Sixteen trials on a minibinder for a fasciclin domain-containing protein

The target is a fasciclin domain-containing protein from Pseudomonadota.
Target sequence: MIGGQAMLPDRDILENMTSSPMHSTLVAALKDSGVAAALKANGQFTIFAPTNAAMASGTQNKSTLARRMSYLIVPGKYDSQALLRLINEAGGDARLRTAEGGTLVARMNGPTNIVVMDEKGNTADIAIYDVRDKNGIIHVVDRALEPSGAARQVAAN
Starting binder, a 93-residue minibinder: SEKFIAVLMIRMMILLVIYGKPEFDLEFAREQLERMKAVAEKRGGEEFKASLETIEEMLRKAGEGDKDEVKRLMIDFYNKLTDEFERELAKLD
All structures and binding effects here are computed, not measured, and they may be wrong.

Trial 1
Problem: The baseline is the starting binder. Two swaps fall on helix 1 and one on helix 4: F4T + Y19M + I75T. What happens to predicted binding?
Solution: Predicted binding is greatly reduced, so the baseline stays. In the baseline, binder Phe4 sits against target Val35 and Ala66, Tyr19 against target Arg97, and Ile75 against target Val154, Ala155 and Ala156. The variant's model settles on no reliable binding pose, so its new contacts can't be read. A likely reason is that threonine, small and partly polar, fills greasy sites poorly at 4 and 75, but the three swaps can't be separated.

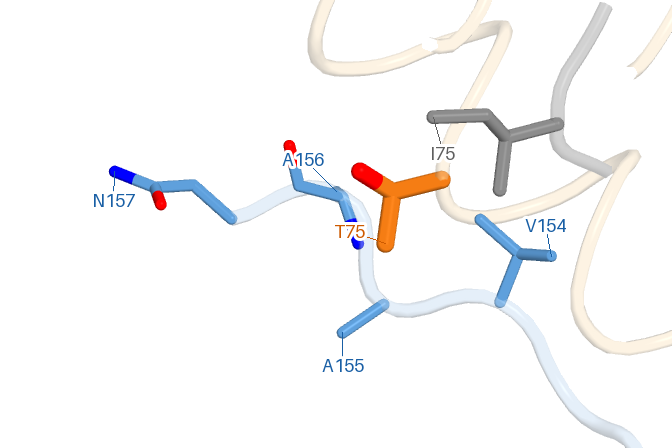
I75T laid onto the earlier design's pose, with the old side chain gray, the new one orange and target residues Val154, Ala155, Ala156 and Asn157 blue. Throughout, dashed lines are the polar contacts of just the one model drawn; only those that persist from model to model count as bonds in the text.

Trial 2
Problem: One swap is on helix 1 and two are neighbors on helix 4: L8Y + Y78E + N79H. How does the trio compare with the baseline?
Solution: It is a much poorer predicted binder, and the baseline is kept. Binder Leu8 starts out packed among target Val35, Ala38 and Ala99. Tyr78 rests on target Val154, while the side chain of Asn79 hydrogen-bonds to target Gln153 and to the backbone of Val154. With the swaps, the predicted complex has no dependable arrangement. Placing a charged glutamate where Tyr78 met a valine may contribute, though no single swap can be blamed.

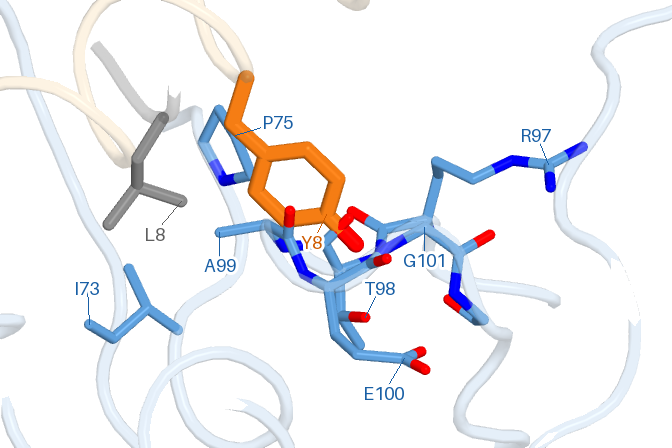
L8Y laid onto the earlier design's pose, near target Ile73, Pro75, Arg97, Thr98 and Ala99.

Trial 3
Problem: A single swap on helix 2, R35E, turns a positive side chain into a negative one. What does it do?
Solution: The swap is predicted to be highly damaging, and the baseline does not change. Binder Arg35 touches only target Asn42, and the variant gives no trustworthy pose to compare with it. The reversal of charge is the obvious suspect, but one modest contact does not really explain so large a drop.

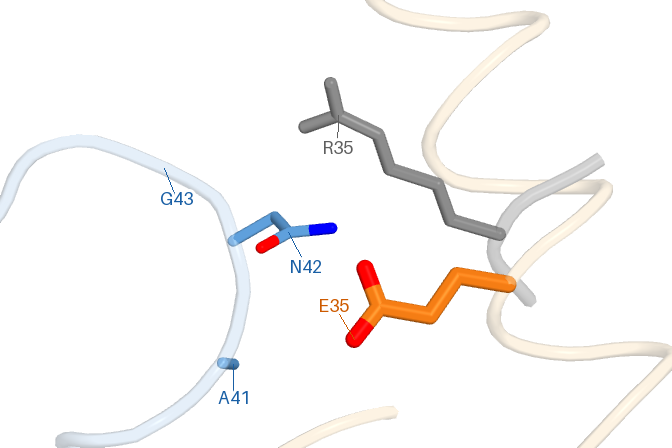
R35E laid onto the earlier design's pose, near target Ala41, Asn42 and Gly43.

Trial 4
Problem: Near the end of the chain, in a loop, D93Q replaces a negative side chain with a neutral, slightly longer one. Is the result stronger or weaker?
Solution: It is a better predicted binder and becomes the new baseline. Residue 93 touches target Ser63 both before and after. Elsewhere, binder Tyr19 now also meets target Val154, and Phe85 meets target Glu100. The contact at 93 itself does not explain the gain.

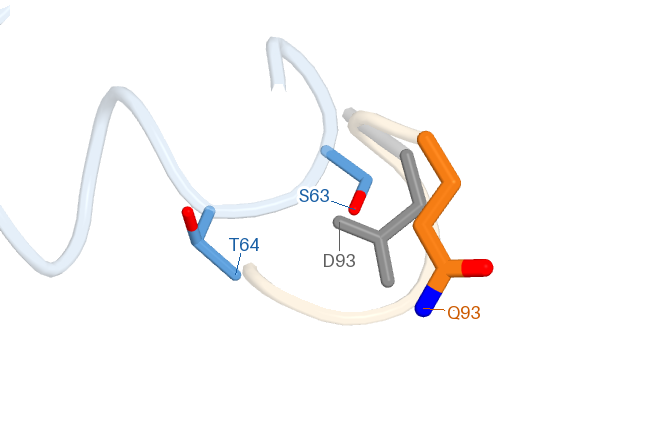
D93Q beside target Ser63 and Thr64.

Trial 5
Problem: From the D93Q baseline, two aliphatic residues become the largest aromatic one: L15W on helix 1 + I75W on helix 4. Does the interface accept them?
Solution: Predicted binding is far weaker, so the baseline stays. Binder Leu15 had packed on target Pro75 and Arg97, and Ile75 on target Val154, Ala155 and Ala156. No firm pose is predicted for the variant. Tryptophan's bulk is probably hard to fit in at least one of these places, but the trial does not show which.

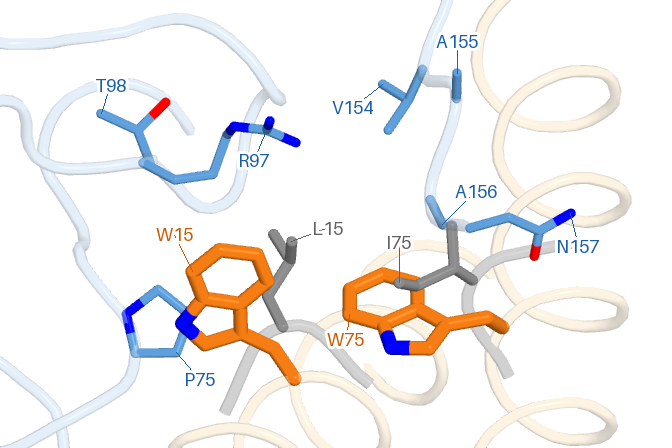
L15W and I75W, with target Pro75, Arg97, Val154, Ala155 and Ala156 among the residues drawn.

Trial 6
Problem: Three swaps along helix 1 are made together: I5H + M13V + Y19I. What is the outcome?
Solution: The triple variant is expected to be a much weaker binder, and it is not carried forward. In the baseline, binder Ile5 lies on target Gly34 and Ala37, the backbone of Met13 hydrogen-bonds to target Asn42, and Tyr19 packs on target Arg97 and Val154. The new model offers no pose worth reading. Polar histidine may suit the apolar surroundings of position 5 badly, but the other two swaps could matter as much.

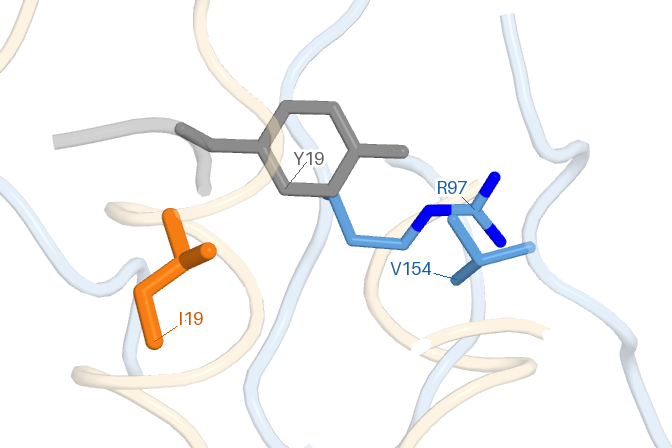
Y19I laid onto the earlier design's pose, near target Arg97 and Val154.

Trial 7
Problem: R35E returns, this time with a partner on helix 1: L16R + R35E. How does the pair do?
Solution: Predicted binding is improved, and the pair joins the baseline. Binder Leu16 had touched target Gly43 and Pro75; Arg16 reaches Gln44 and Gly76 as well. Glu35 now only grazes target Asn42 and Gly43. The longer, polar arginine probably suits this mixed surface better than leucine. R35E fared badly in trial 3, but that was without L16R and before D93Q, so its own share remains unclear.

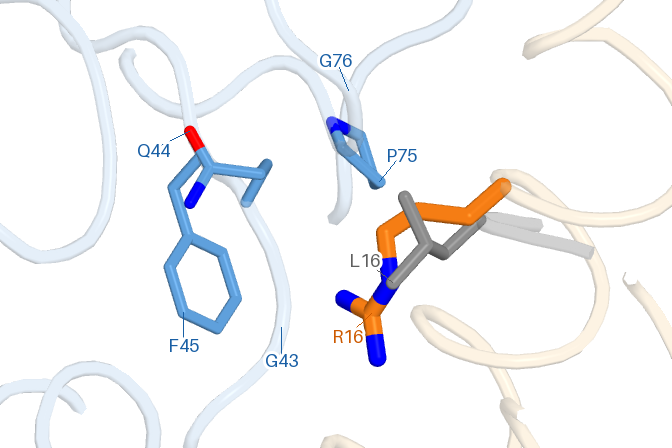
L16R beside target Gly43, Gln44, Phe45, Pro75 and Gly76.

Trial 8
Problem: Position 16 changes again, together with two residues of helix 2: R16E + E31G + A40V. What follows?
Solution: This is a much better predicted binder and the new baseline. Binder Glu16 keeps target Gly43, Gln44 and Pro75, gives up Gly76, and gains a side-chain hydrogen bond to the backbone of Gln44. Positions 31 and 40 have no steady contact with the target before or after. Elsewhere, binder Met12 picks up target Leu39, and Met13 picks up Ala41 and Asn42. The new hydrogen bond is a plausible source of the gain, but the trial does not isolate it from the helix 2 swaps.

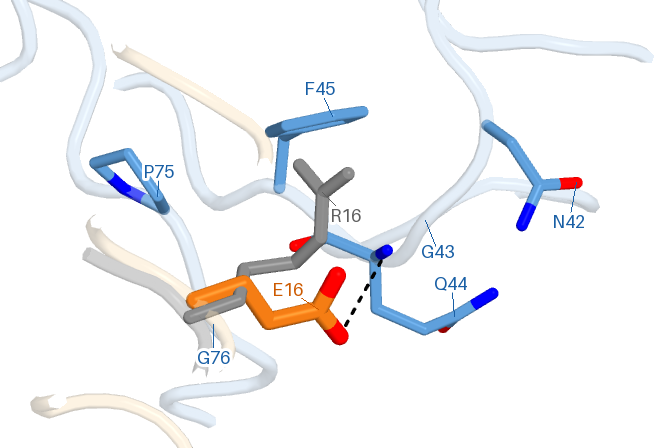
R16E beside target Asn42, Gly43, Gln44, Pro75 and Gly76.

Trial 9
Problem: Two helix 1 residues become phenylalanine and one helix 4 leucine becomes polar: L8F + M13F + L89Q. Is this tolerated?
Solution: Predicted binding drops sharply, and the baseline stands. Binder Leu8 had packed on target Val35 and Ala38, Met13 on target Ala41 and Asn42, and Leu89 on target Ala66 and Arg67. After the swaps the model fails to place the binder with any certainty. The rigid aromatic rings may crowd the small alanines, and glutamine gives up greasy surface at 89, but the causes stay tangled.

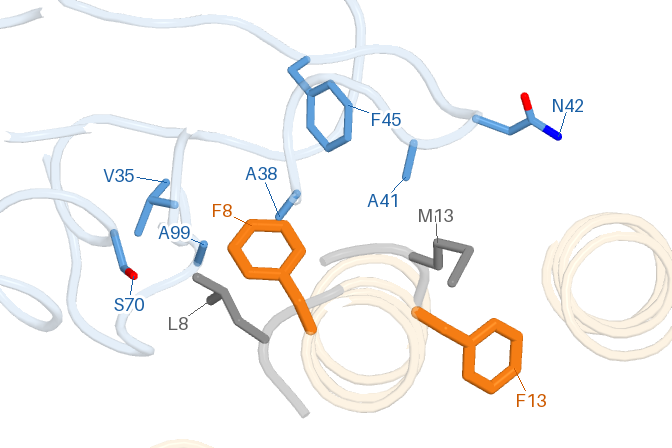
L8F and M13F, with target Val35, Ala38, Ala41, Asn42 and Phe45 among the residues drawn.

Trial 10
Problem: A charge enters helix 1 while helix 4 gets a close relative of its old residue: M9E + I75L. What is the effect?
Solution: The pair is a poorer predicted binder, and the baseline stays. Binder Met9 had touched target Ala38, Lys40 and Ala41; Glu9 keeps only the two alanines. Leu75 holds the same partners as Ile75, target Val154 and Ala156. Binder Met12 also loses target Leu39, and Met13 loses Ala41 and Asn42. A charged group among alanines is a likely weak point, though I75L can't be ruled out.

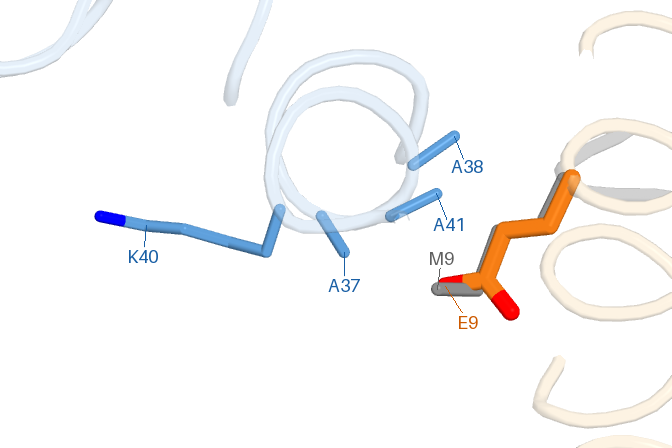
M9E beside target Ala37, Ala38, Lys40 and Ala41.

Trial 11
Problem: On helix 1, I5M exchanges a branched apolar side chain for a longer, more flexible one. Does this matter?
Solution: Predicted binding is unchanged, and the baseline is kept. Residue 5 of the binder packs on target Ala37 in both versions. Both side chains are apolar and of similar size, which probably explains the match.

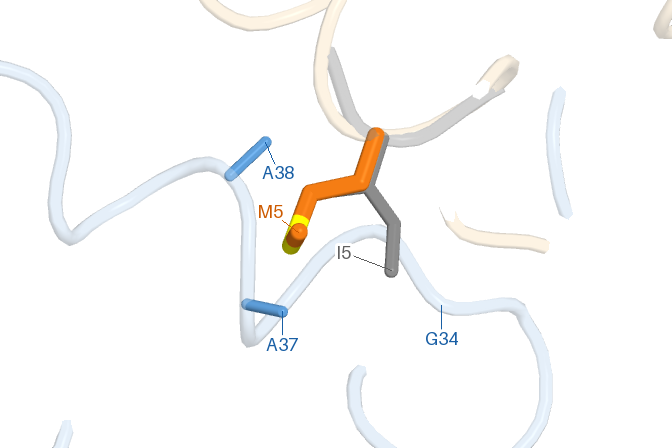
I5M beside target Gly34, Ala37 and Ala38.

Trial 12
Problem: M13L on helix 1 + N79Y on helix 4 are tried together. What is the result?
Solution: The pair is predicted to be tolerated, about level with the baseline, which stays. Binder Leu13 keeps target Ala41 but loses Asn42. Tyr79 gives up the contact with target Gln153 and the side-chain hydrogen bond to the backbone of Val154, and packs on Val154 and Ala155 instead. Other contacts come and go along the interface. The apolar contact made by the tyrosine may offset the lost hydrogen bond.

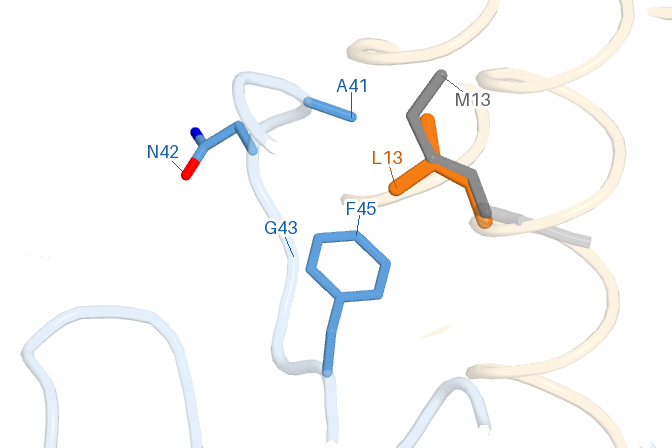
M13L beside target Ala41, Asn42, Gly43 and Phe45.

Trial 13
Problem: Two adjacent helix 1 residues change: R11S + M12I. How does predicted binding respond?
Solution: It becomes far weaker, and the baseline does not move. The side chain of binder Arg11 had hydrogen-bonded to the backbone of target Ala99 and Glu100, while Met12 packed on target Ala38, Leu39, Phe45, Pro75 and Ala99. The variant has no pose clear enough to interpret. Serine is probably too short to replace arginine's reach, but M12I changes a busy contact site too, so the blame is shared.

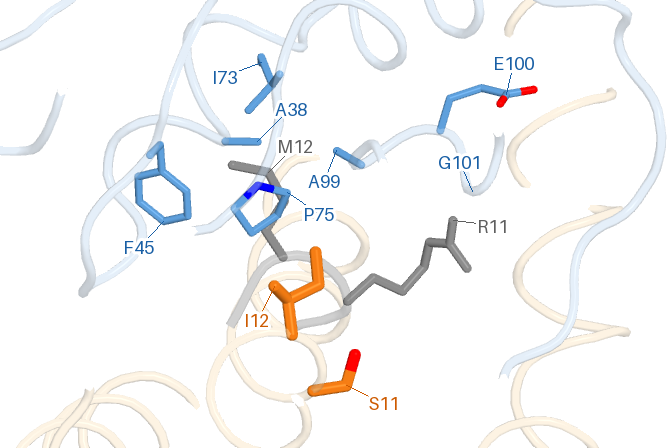
R11S and M12I laid onto the earlier design's pose, with target Ala38, Phe45, Pro75, Ala99 and Glu100 among the residues drawn.

Trial 14
Problem: E16K, alone, reverses the charge at position 16 on helix 1. What does the prediction say?
Solution: The swap is predicted to be strongly damaging, and the baseline stays. Binder Glu16 had touched target Gly43, Gln44 and Pro75 and hydrogen-bonded through its side chain to the backbone of Gln44. Lys16 keeps Pro75 only. Binder Met12 and Met13 also lose their contacts with target Leu39, Ala41 and Asn42. Losing the hold on Gly43 and Gln44 is the likeliest reason, and it agrees with trial 7, where Arg16 kept both.

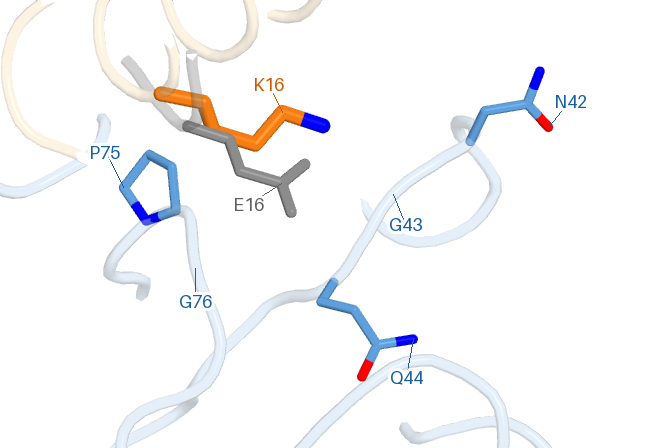
E16K beside target Asn42, Gly43, Gln44, Pro75 and Gly76.

Trial 15
Problem: At the end of helix 1, G20E gives a bare position a long, charged side chain. Does it help or hurt?
Solution: Neither: predicted binding is much the same, and the baseline remains. Binder Gly20 only brushes target Pro75, Gly76 and Tyr78, whereas Glu20 packs on Gly76 and Tyr78. Binder Met12 loses target Leu39 and Glu16 loses Gln44. These losses may cancel what the new side chain adds.

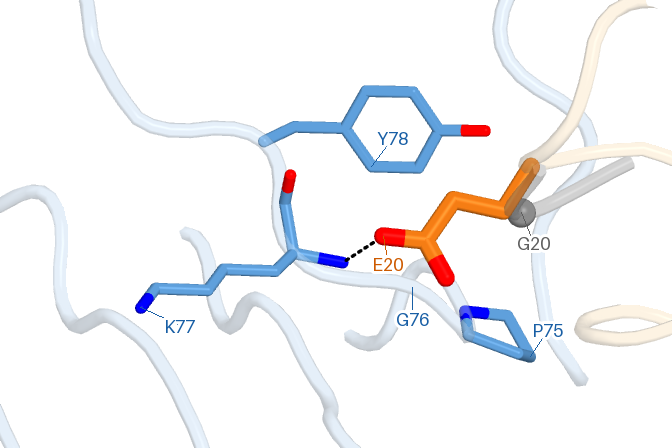
G20E beside target Pro75, Gly76, Lys77 and Tyr78.

Trial 16
Problem: Also on helix 1, Y19E swaps an aromatic residue for an acidic one. Where does that leave the design?
Solution: It is predicted to be on a par with the baseline, which is kept. Binder residue 19 retains its backbone hydrogen bond to target Tyr78 and its contact with Arg97. Glu19 adds a salt bridge to Arg97 but gives up target Val154. The new charge pairing probably makes up for the lost aromatic packing.

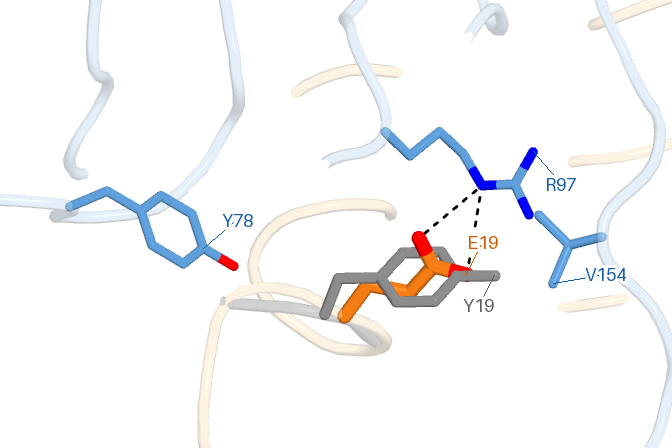
Y19E beside target Tyr78, Arg97 and Val154.

The best design overall is therefore the one from trial 8, predicted to be a far stronger binder than the start. It carries L16E + E31G + R35E + A40V + D93Q.
Final binder: SEKFIAVLMIRMMILEVIYGKPEFDLEFARGQLEEMKAVVEKRGGEEFKASLETIEEMLRKAGEGDKDEVKRLMIDFYNKLTDEFERELAKLQ

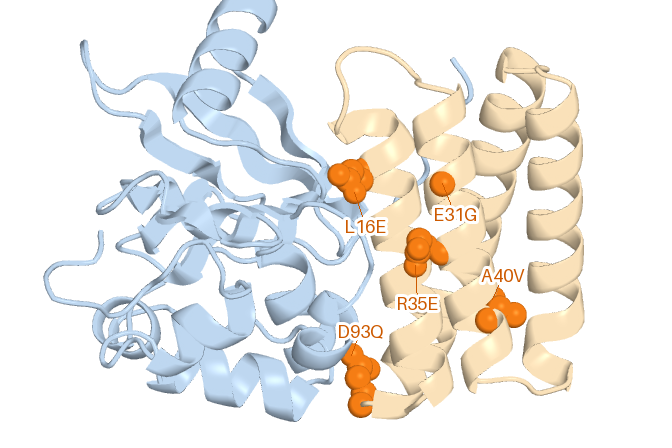
The whole final complex, with the target pale blue, the binder pale orange and the side chains that differ from the start shown as orange spheres.

What does this target want from a binder? The predictions favor a mostly apolar helix 1. Binder residues 4, 5, 8, 9, 12 and 15 lie against target residues such as Val35, Ala37, Ala38, Phe45 and Pro75. Position 5 accepts Ile or Met. Leu8, Met9, Met12 and Leu15 are best kept, because swaps there appear only in groups that do worse; large aromatics at 8 and 15 and a charge at 9 are the suspects. Leu13 seems acceptable, while Val13 and Phe13 occur only in failing groups.

Polar side chains earn their place where they meet the target's backbone or a charge. Arg11 reaches the backbone of target Ala99 and Glu100 and is worth keeping. Position 16 favors Glu, which bonds to the backbone of target Gln44; Lys is the clearest thing to avoid. At 19, Tyr and Glu look equivalent, and 20 takes Gly or Glu. Glu86 pairs with target Arg67, though no trial tests it.

On helix 4, Ile75 is the safest choice beside target Val154 and Ala156, since Thr, Trp and Leu all appear in weaker groups. Tyr78 and Leu89 are likewise best left apolar in character, with the same doubt. Position 79 can be Asn or, it seems, Tyr. Gln93 is favored over Asp. Glu35 depends on its setting: it is damaging alone in the starting design, yet present in the best one. The wider lesson is to judge a swap in the design that will carry it.